Engineer: The target is a YHS domain-containing protein from Chloroflexota: MSVAIDPVCGMEVEIHDEALTATIDVASLSVATQPGRTAGAPDPNVAGGERFWFCGRGCLLDFQDEPERFLDAGFQPSGM

The starting binder is an antibody Fv: VH: QVQLQQSGAELVRPGTSVKISCKASGYTFTDEYMGWVKQRPGHGLEWIGDIDPKEGKPNYNEKFKGKATLTADTSSSTAYMQLSSLTSEDSAVYFCATDIPSVLYWGQGTTLTVSS VL: DIQMTQSSSSFSVSLGDRTTITCKASEDLNNHLAWFQQKPGNAPRLLISGVSNLQTGVPSRFSGSGSGKDYTLSITSLQTEDVATYYCQQDRSAVVTFGGGTKLEIK

This is the structural model for those sequences.
């Protein structure tokens, strides 16, 4: 029912128990206060954490290597 | 310096279970996913799944759900894969692997032989 | 699942020759394609990530190219240590899949 947008490739991802996901401590990143940045879902178990969903393992790993790049308001997803 | 040391070869009977270990050293175990791969002669490489040691959350290839159970013990920096209800089709070499940024490290492989 | 097809299961090639190994995916990989080398008795070795990114310590005679669904590994000036099986791999989807492998042998 619910969908999220993969922050790396821009594709829709159906949210379900087996979906690829990660929570990032976005509050510690410089982009945290940037207007118009990409936002994940608030994670109640991690203060300042935001949850993201991914269409593939490659996107998950790319995001974890460079989270500020993909969250920046100026970023244009290359996969879509 | 990164090393993945797997447990030794196993010779087991059909219908039993086996637990293969993969002990990590040279990096922070909880920072990286640990993956598992099956290799049978003539069947190439099959990805079984991976586990996030920090959360203890496994992700499985659907083909291996019910066959493989992935766990991690952060106190010993060791990942485990349990294979259940063994048949001759489970006879293979099994590898653990971890993707530390820009470099992929593999264990040495664990040979499993299921023999009646 | 994304199927990965390597059309040749084996090649016999002469030392010093150029050879290419192809890999076809059932879906667009958006460059999430890697190449592995495996010699008997060893774990696979990552040669190339992201289609064309040569890994540290891999000789420059190895190169990768392609896009979309079609990818190629090239080996120029083939050496004896290049005798191995080569696999392509995608991680575009949640389920990682490998090609069936291509074994290189020396004539």

Where do they meet?

Analyst: Around target R57. Heavy-chain D50 forms a salt bridge with it, light-chain V96 lies against it, and light-chain D91 and S93 make backbone hydrogen bonds to it. Target L20, G58 and L60 offer nearby packing surfaces, while heavy-chain K65 pairs with target E18. Numbering is sequential along each chain. All structures and binding outcomes here are predictions, with no measurements behind them.

Engineer: Light-chain D91 hydrogen-bonds to the backbone of target R57 and G58. What does D91H do?

Analyst: Predicted binding is essentially unchanged, so the starting design remains the current lead. Histidine keeps the backbone bond to G58 and rests against R57, while heavy-chain E55 and K57 gain salt bridges to target R51 and D17. A position that bonds through its backbone may tolerate different side chains.

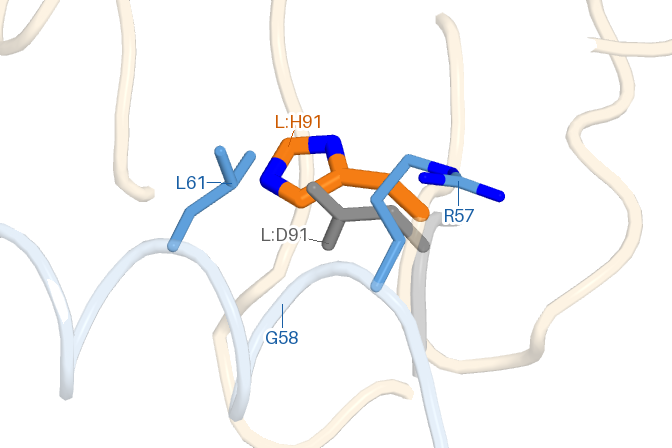
Light-chain D91H beside target R57, G58 and L61, with the old side chain gray, the new one orange and target residues blue. Here and below, any dashes link polar atoms that lie close in one sampled model; a bond that most other predictions lack is treated as absent in the text.

Engineer: What about heavy-chain D99N with light-chain S93P? D99 grazes target L61, and S93 bonds to the backbone of target R57.

Analyst: That variant is predicted to bind more weakly, and it has no dependable placement on the target. Proline cannot donate a backbone hydrogen bond, and asparagine removes a charge. Either could be responsible.

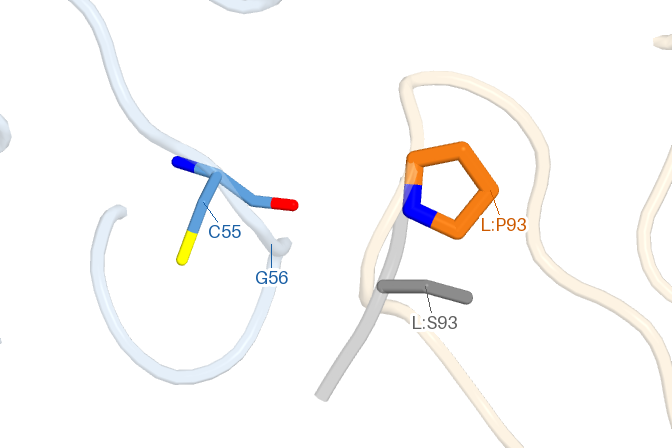
Light-chain S93P beside target C55 and G56.

Engineer: Heavy-chain Y33 rests on target L60, and heavy-chain K57 brushes target A19 and T21. How does Y33A/K57L fare?

Analyst: It is expected to reduce affinity. The binding orientation becomes uncertain. Losing the large aromatic ring is a plausible cause, although the lysine mutation may contribute.

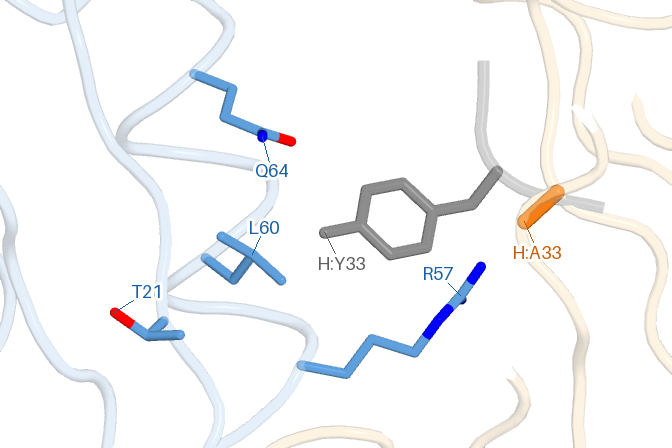
Heavy-chain Y33A with target T21, R57, L60 and Q64.

Engineer: Light-chain H32 sits against target G58. What happens with H32Y?

Analyst: Predicted affinity is higher, and this becomes the current lead. Tyrosine covers target G58 and C59 and hydrogen-bonds to D62. Its ring probably suits the surface that glycine leaves open, while its hydroxyl reaches the carboxylate. Heavy-chain K57 also gains a hydrogen bond to the backbone of target A19.

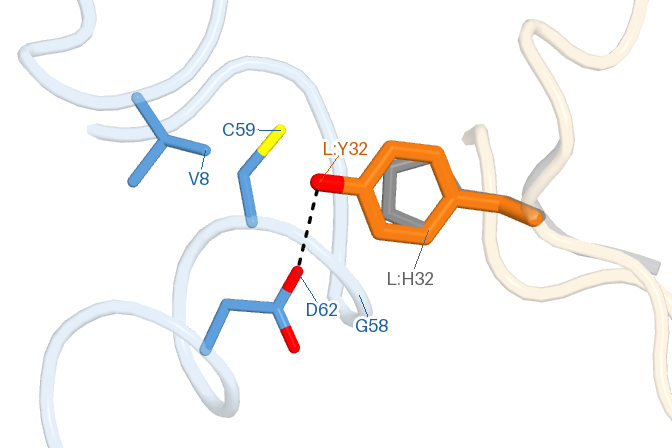
Light-chain H32Y with target V8, G58, C59 and D62.

Engineer: Suppose both those residues change, along with heavy-chain N59, which contacts target L20: heavy-chain K57D/N59L with light-chain Y32K?

Analyst: It is expected to be a weaker binder than the current lead. Light-chain K32 forms a salt bridge with target D62 but gives up G58 and C59. Heavy-chain D57 has no lasting contact, L59 still meets target L20, and heavy-chain K65 loses its bridge to target E18. The new charge pair apparently cannot cover the combined losses.

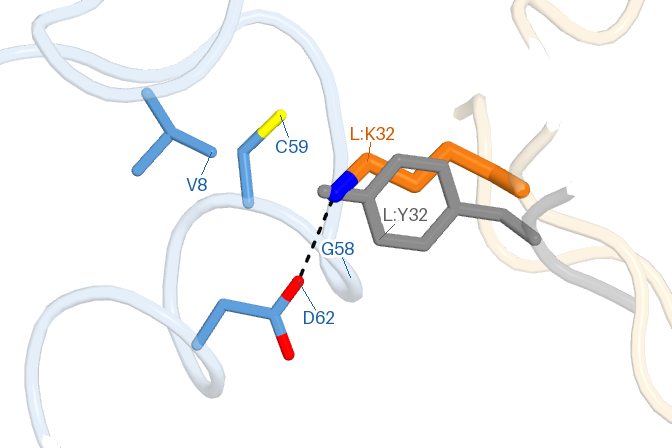
Light-chain Y32K with target V8, G58, C59 and D62.

Engineer: And heavy-chain E55D with light-chain V96E? E55 pairs with target R51 near the like-charged target D43, and V96 touches target R57.

Analyst: Predicted binding is reduced. E96 gains a salt bridge with R57, but D55 loses the one with R51 in this variant and stays close to D43. That loss may matter, as may the cost of burying a charge where valine sat.

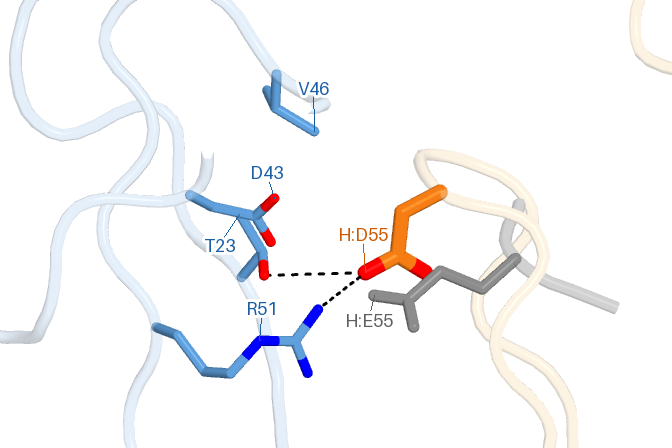
Heavy-chain E55D among target T23, D43, V46 and R51.

Engineer: In the current lead, heavy-chain Y33 bonds to the backbone of target T21 and contacts R57, L60 and Q64. What about heavy-chain Y33G with light-chain Y32F/V96I, at the positions facing target D62 and R57?

Analyst: Predicted affinity is far lower, and no reliable complex emerges. Glycine removes the heavy-chain ring, phenylalanine lacks the hydroxyl that reaches D62, and isoleucine adds bulk beside R57. Their effects cannot be separated.

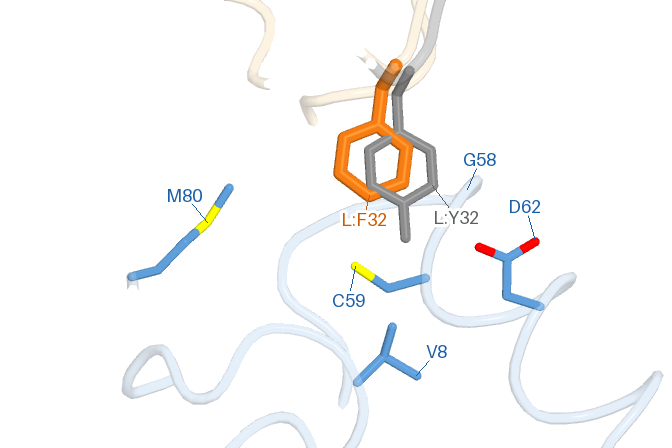
Light-chain Y32F, laid onto the earlier design's pose, with target G58, C59, D62 and M80.

Engineer: Heavy-chain Y33 and D50 both touch target R57, the latter through a salt bridge. What comes of Y33R/D50Y?

Analyst: The pair is expected to reduce affinity sharply, and the antibody's position is unresolved. Removing an acidic partner of R57 while placing another arginine nearby probably makes the site electrostatically unfavorable, and may crowd it.

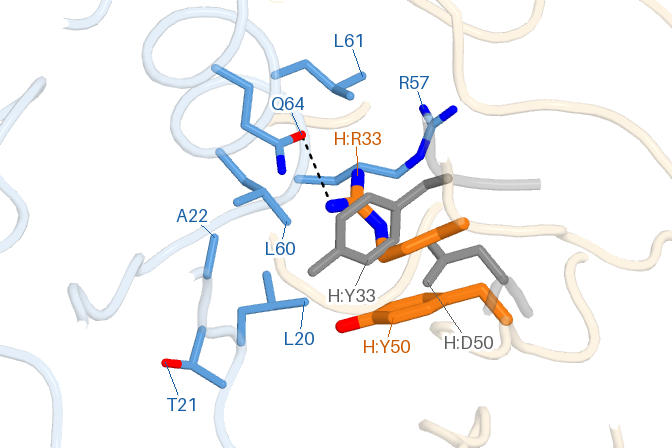
Heavy-chain Y33R/D50Y with target L20, T21, R57, L60 and Q64.

Engineer: Neither heavy-chain D52 nor L104 touches the target consistently. How does D52N/L104S compare?

Analyst: It is predicted to bind more tightly, so both mutations join the current lead. N52 only skims target T21, and S104 makes no stable contact. Elsewhere, heavy-chain D99 gains a salt bridge with target R57, heavy-chain Y33 trades target Q64 for L20, and the bond to target A19 disappears. The benefit may be indirect, since the mutated residues' own contacts do not explain it.

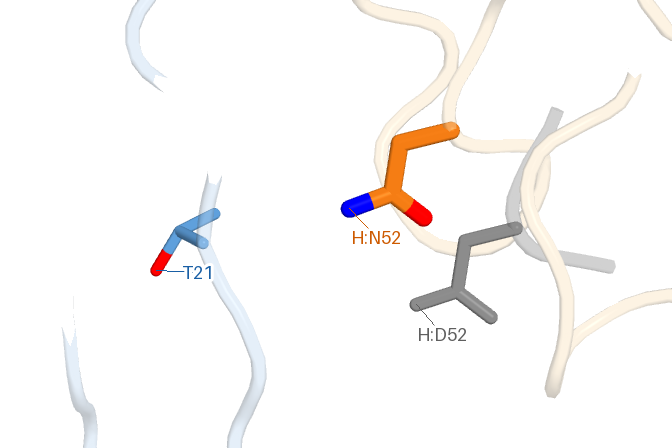
Heavy-chain D52N beside target T21.

Engineer: Heavy-chain D99 now pairs with target R57 and lies against L61. What does D99H do?

Analyst: Predicted affinity is lower. Histidine keeps the L61 contact but loses the salt bridge. As this is the only mutation, it suggests that the negative charge matters here.

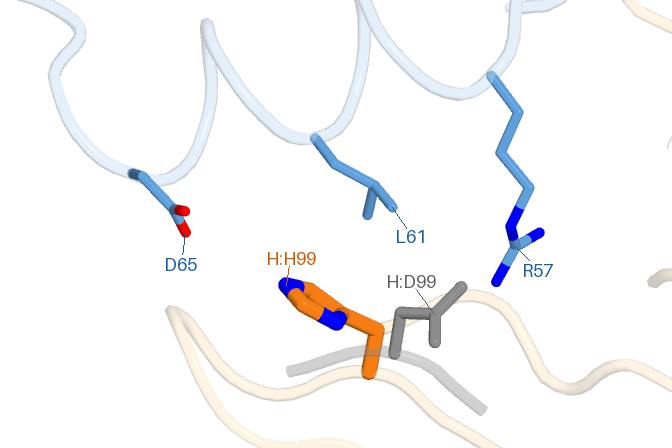
Heavy-chain D99H with target R57, L61 and D65.

Engineer: What about heavy-chain E55S with light-chain V96E, changing the acid paired with target R51 and the valine against target R57?

Analyst: That is expected to be a much weaker binder, with no well-defined arrangement on the target. Serine cannot form the salt bridge. V96E is also suspect, as both variants carrying it fall behind, but both change heavy-chain E55 too.

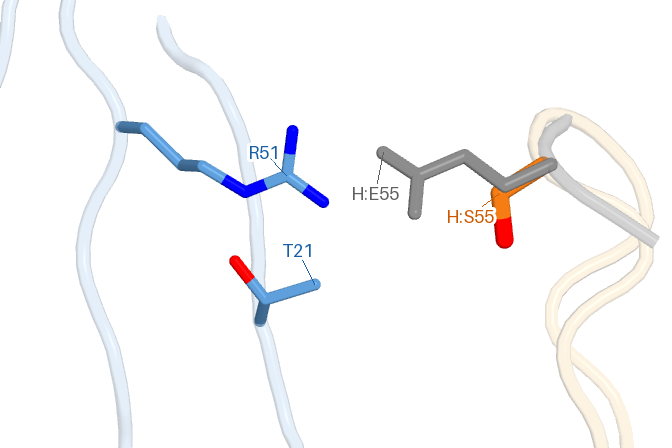
Heavy-chain E55S, laid onto the earlier design's pose, with target T21 and R51.

Engineer: Light-chain Y32 covers target G58 and C59 and hydrogen-bonds to D62. How does Y32T fare alone?

Analyst: Predicted binding is greatly reduced, and the complex loses any clear geometry. Threonine has a hydroxyl, but is probably too short to reach D62 or replace the ring's broad contact.

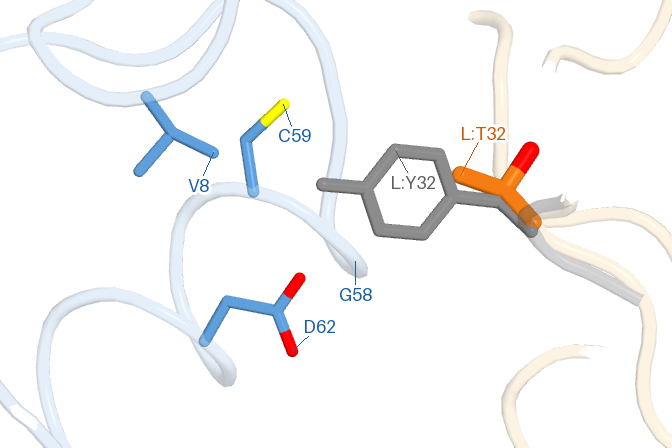
Light-chain Y32T, laid onto the earlier design's pose, with target V8, G58, C59 and D62.

Engineer: And heavy-chain E32R/E55D/P101K? E32 brushes target Q64, E55 pairs with target R51, and P101 rests on target D65.

Analyst: Together they are expected to enhance affinity, and all three enter the current lead. R32 lies along Q64 and forms a salt bridge with D65. K101 and neighboring heavy-chain S102 make backbone-mediated hydrogen bonds with D65. Here D55 keeps the R51 bridge, so the shorter acid can reach. Positive charge near an acidic stretch of the target helix plausibly helps, though no single mutation can take the credit.

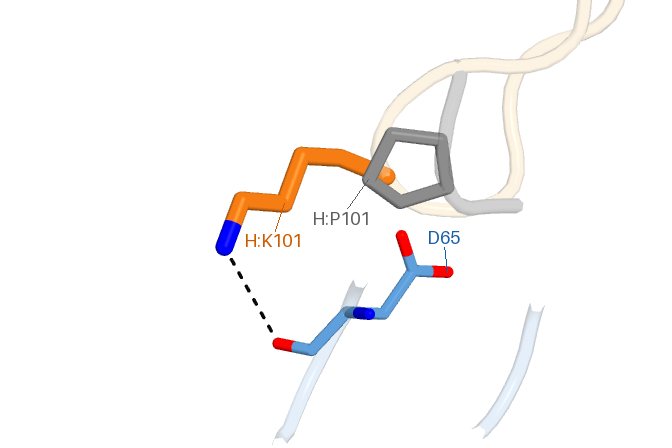
Heavy-chain P101K beside target D65.

Engineer: What about heavy-chain Y33H with light-chain Y32N? The first tyrosine contacts target L20, T21 and L60, and the second target G58, C59, D62 and M80.

Analyst: The variant is predicted to bind far more weakly, and its contacts cannot be assigned with confidence. Both replacements can form hydrogen bonds, but probably lack tyrosine's reach and surface. Either or both could be at fault.

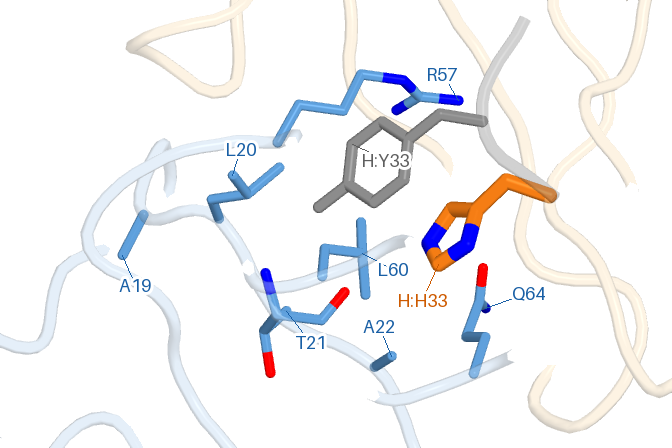
Heavy-chain Y33H with target L20, T21, R57, L60 and Q64.

Engineer: How about heavy-chain R32K with light-chain N30Y/Y32N? R32 engages target Q64 and D65, N30 skims target S78, G79 and M80, and Y32 has the contacts just described.

Analyst: Predicted affinity is much lower, with no trustworthy binding orientation. Losing light-chain Y32 is the likeliest cause, given Y32T, but the other mutations are not tested separately.

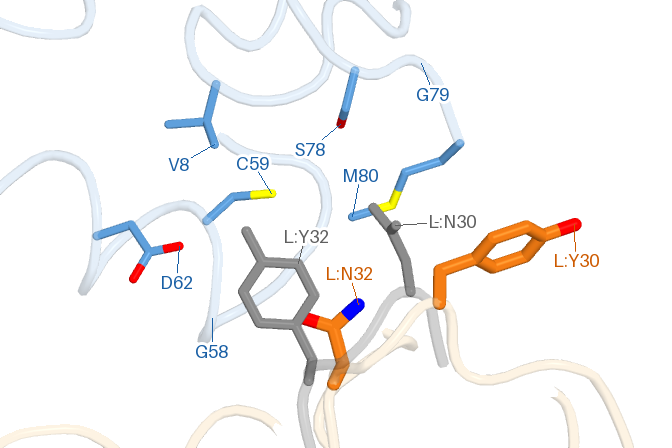
Light-chain N30Y/Y32N, laid onto the earlier design's pose, with target G58, C59, D62, S78, G79 and M80.

Engineer: Which design comes out best overall?

Analyst: The one carrying light-chain H32Y and heavy-chain E32R/D52N/E55D/P101K/L104S. It is expected to be a much stronger binder than the start, and its interface is confidently modelled. Its sequence is: VH: QVQLQQSGAELVRPGTSVKISCKASGYTFTDRYMGWVKQRPGHGLEWIGDINPKDGKPNYNEKFKGKATLTADTSSSTAYMQLSSLTSEDSAVYFCATDIKSVSYWGQGTTLTVSS VL: DIQMTQSSSSFSVSLGDRTTITCKASEDLNNYLAWFQQKPGNAPRLLISGVSNLQTGVPSRFSGSGSGKDYTLSITSLQTEDVATYYCQQDRSAVVTFGGGTKLEIK

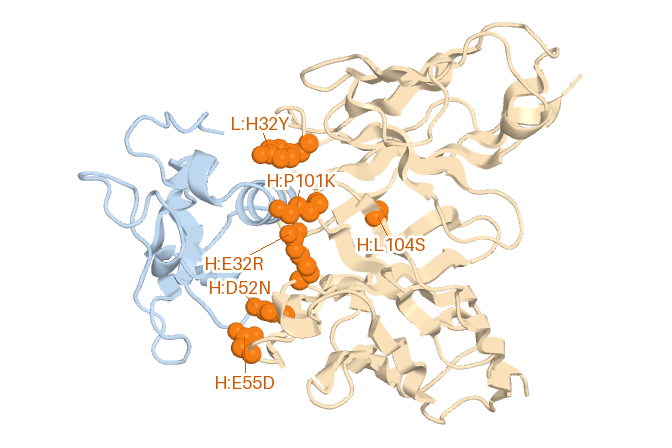
The final complex, with the target pale blue, the binder pale orange and side chains that differ from the start as orange spheres.

Engineer: What does this target want from a binder?

Analyst: The predictions favor tyrosine at light-chain 32, covering target G58 and C59 and reaching D62, and an acid at heavy-chain 99 for target R57. Single mutations support both. Combined mutations suggest keeping heavy-chain Y33 against target L20 and L60, with heavy-chain D50 and nonpolar light-chain V96 beside target R57. The backbone of light-chain 91 to 94 also holds the target around that arginine.

At the edges, the favored design matches charges: an acid at heavy-chain 55 for target R51, lysines at heavy-chain 57 and 65 for target D17 and E18, and basic residues at heavy-chain 32 and 101 near target D65. The predictions argue against shrinking either tyrosine or removing the acids around target R57 and, less certainly, against proline at light-chain 93 or glutamate at light-chain 96.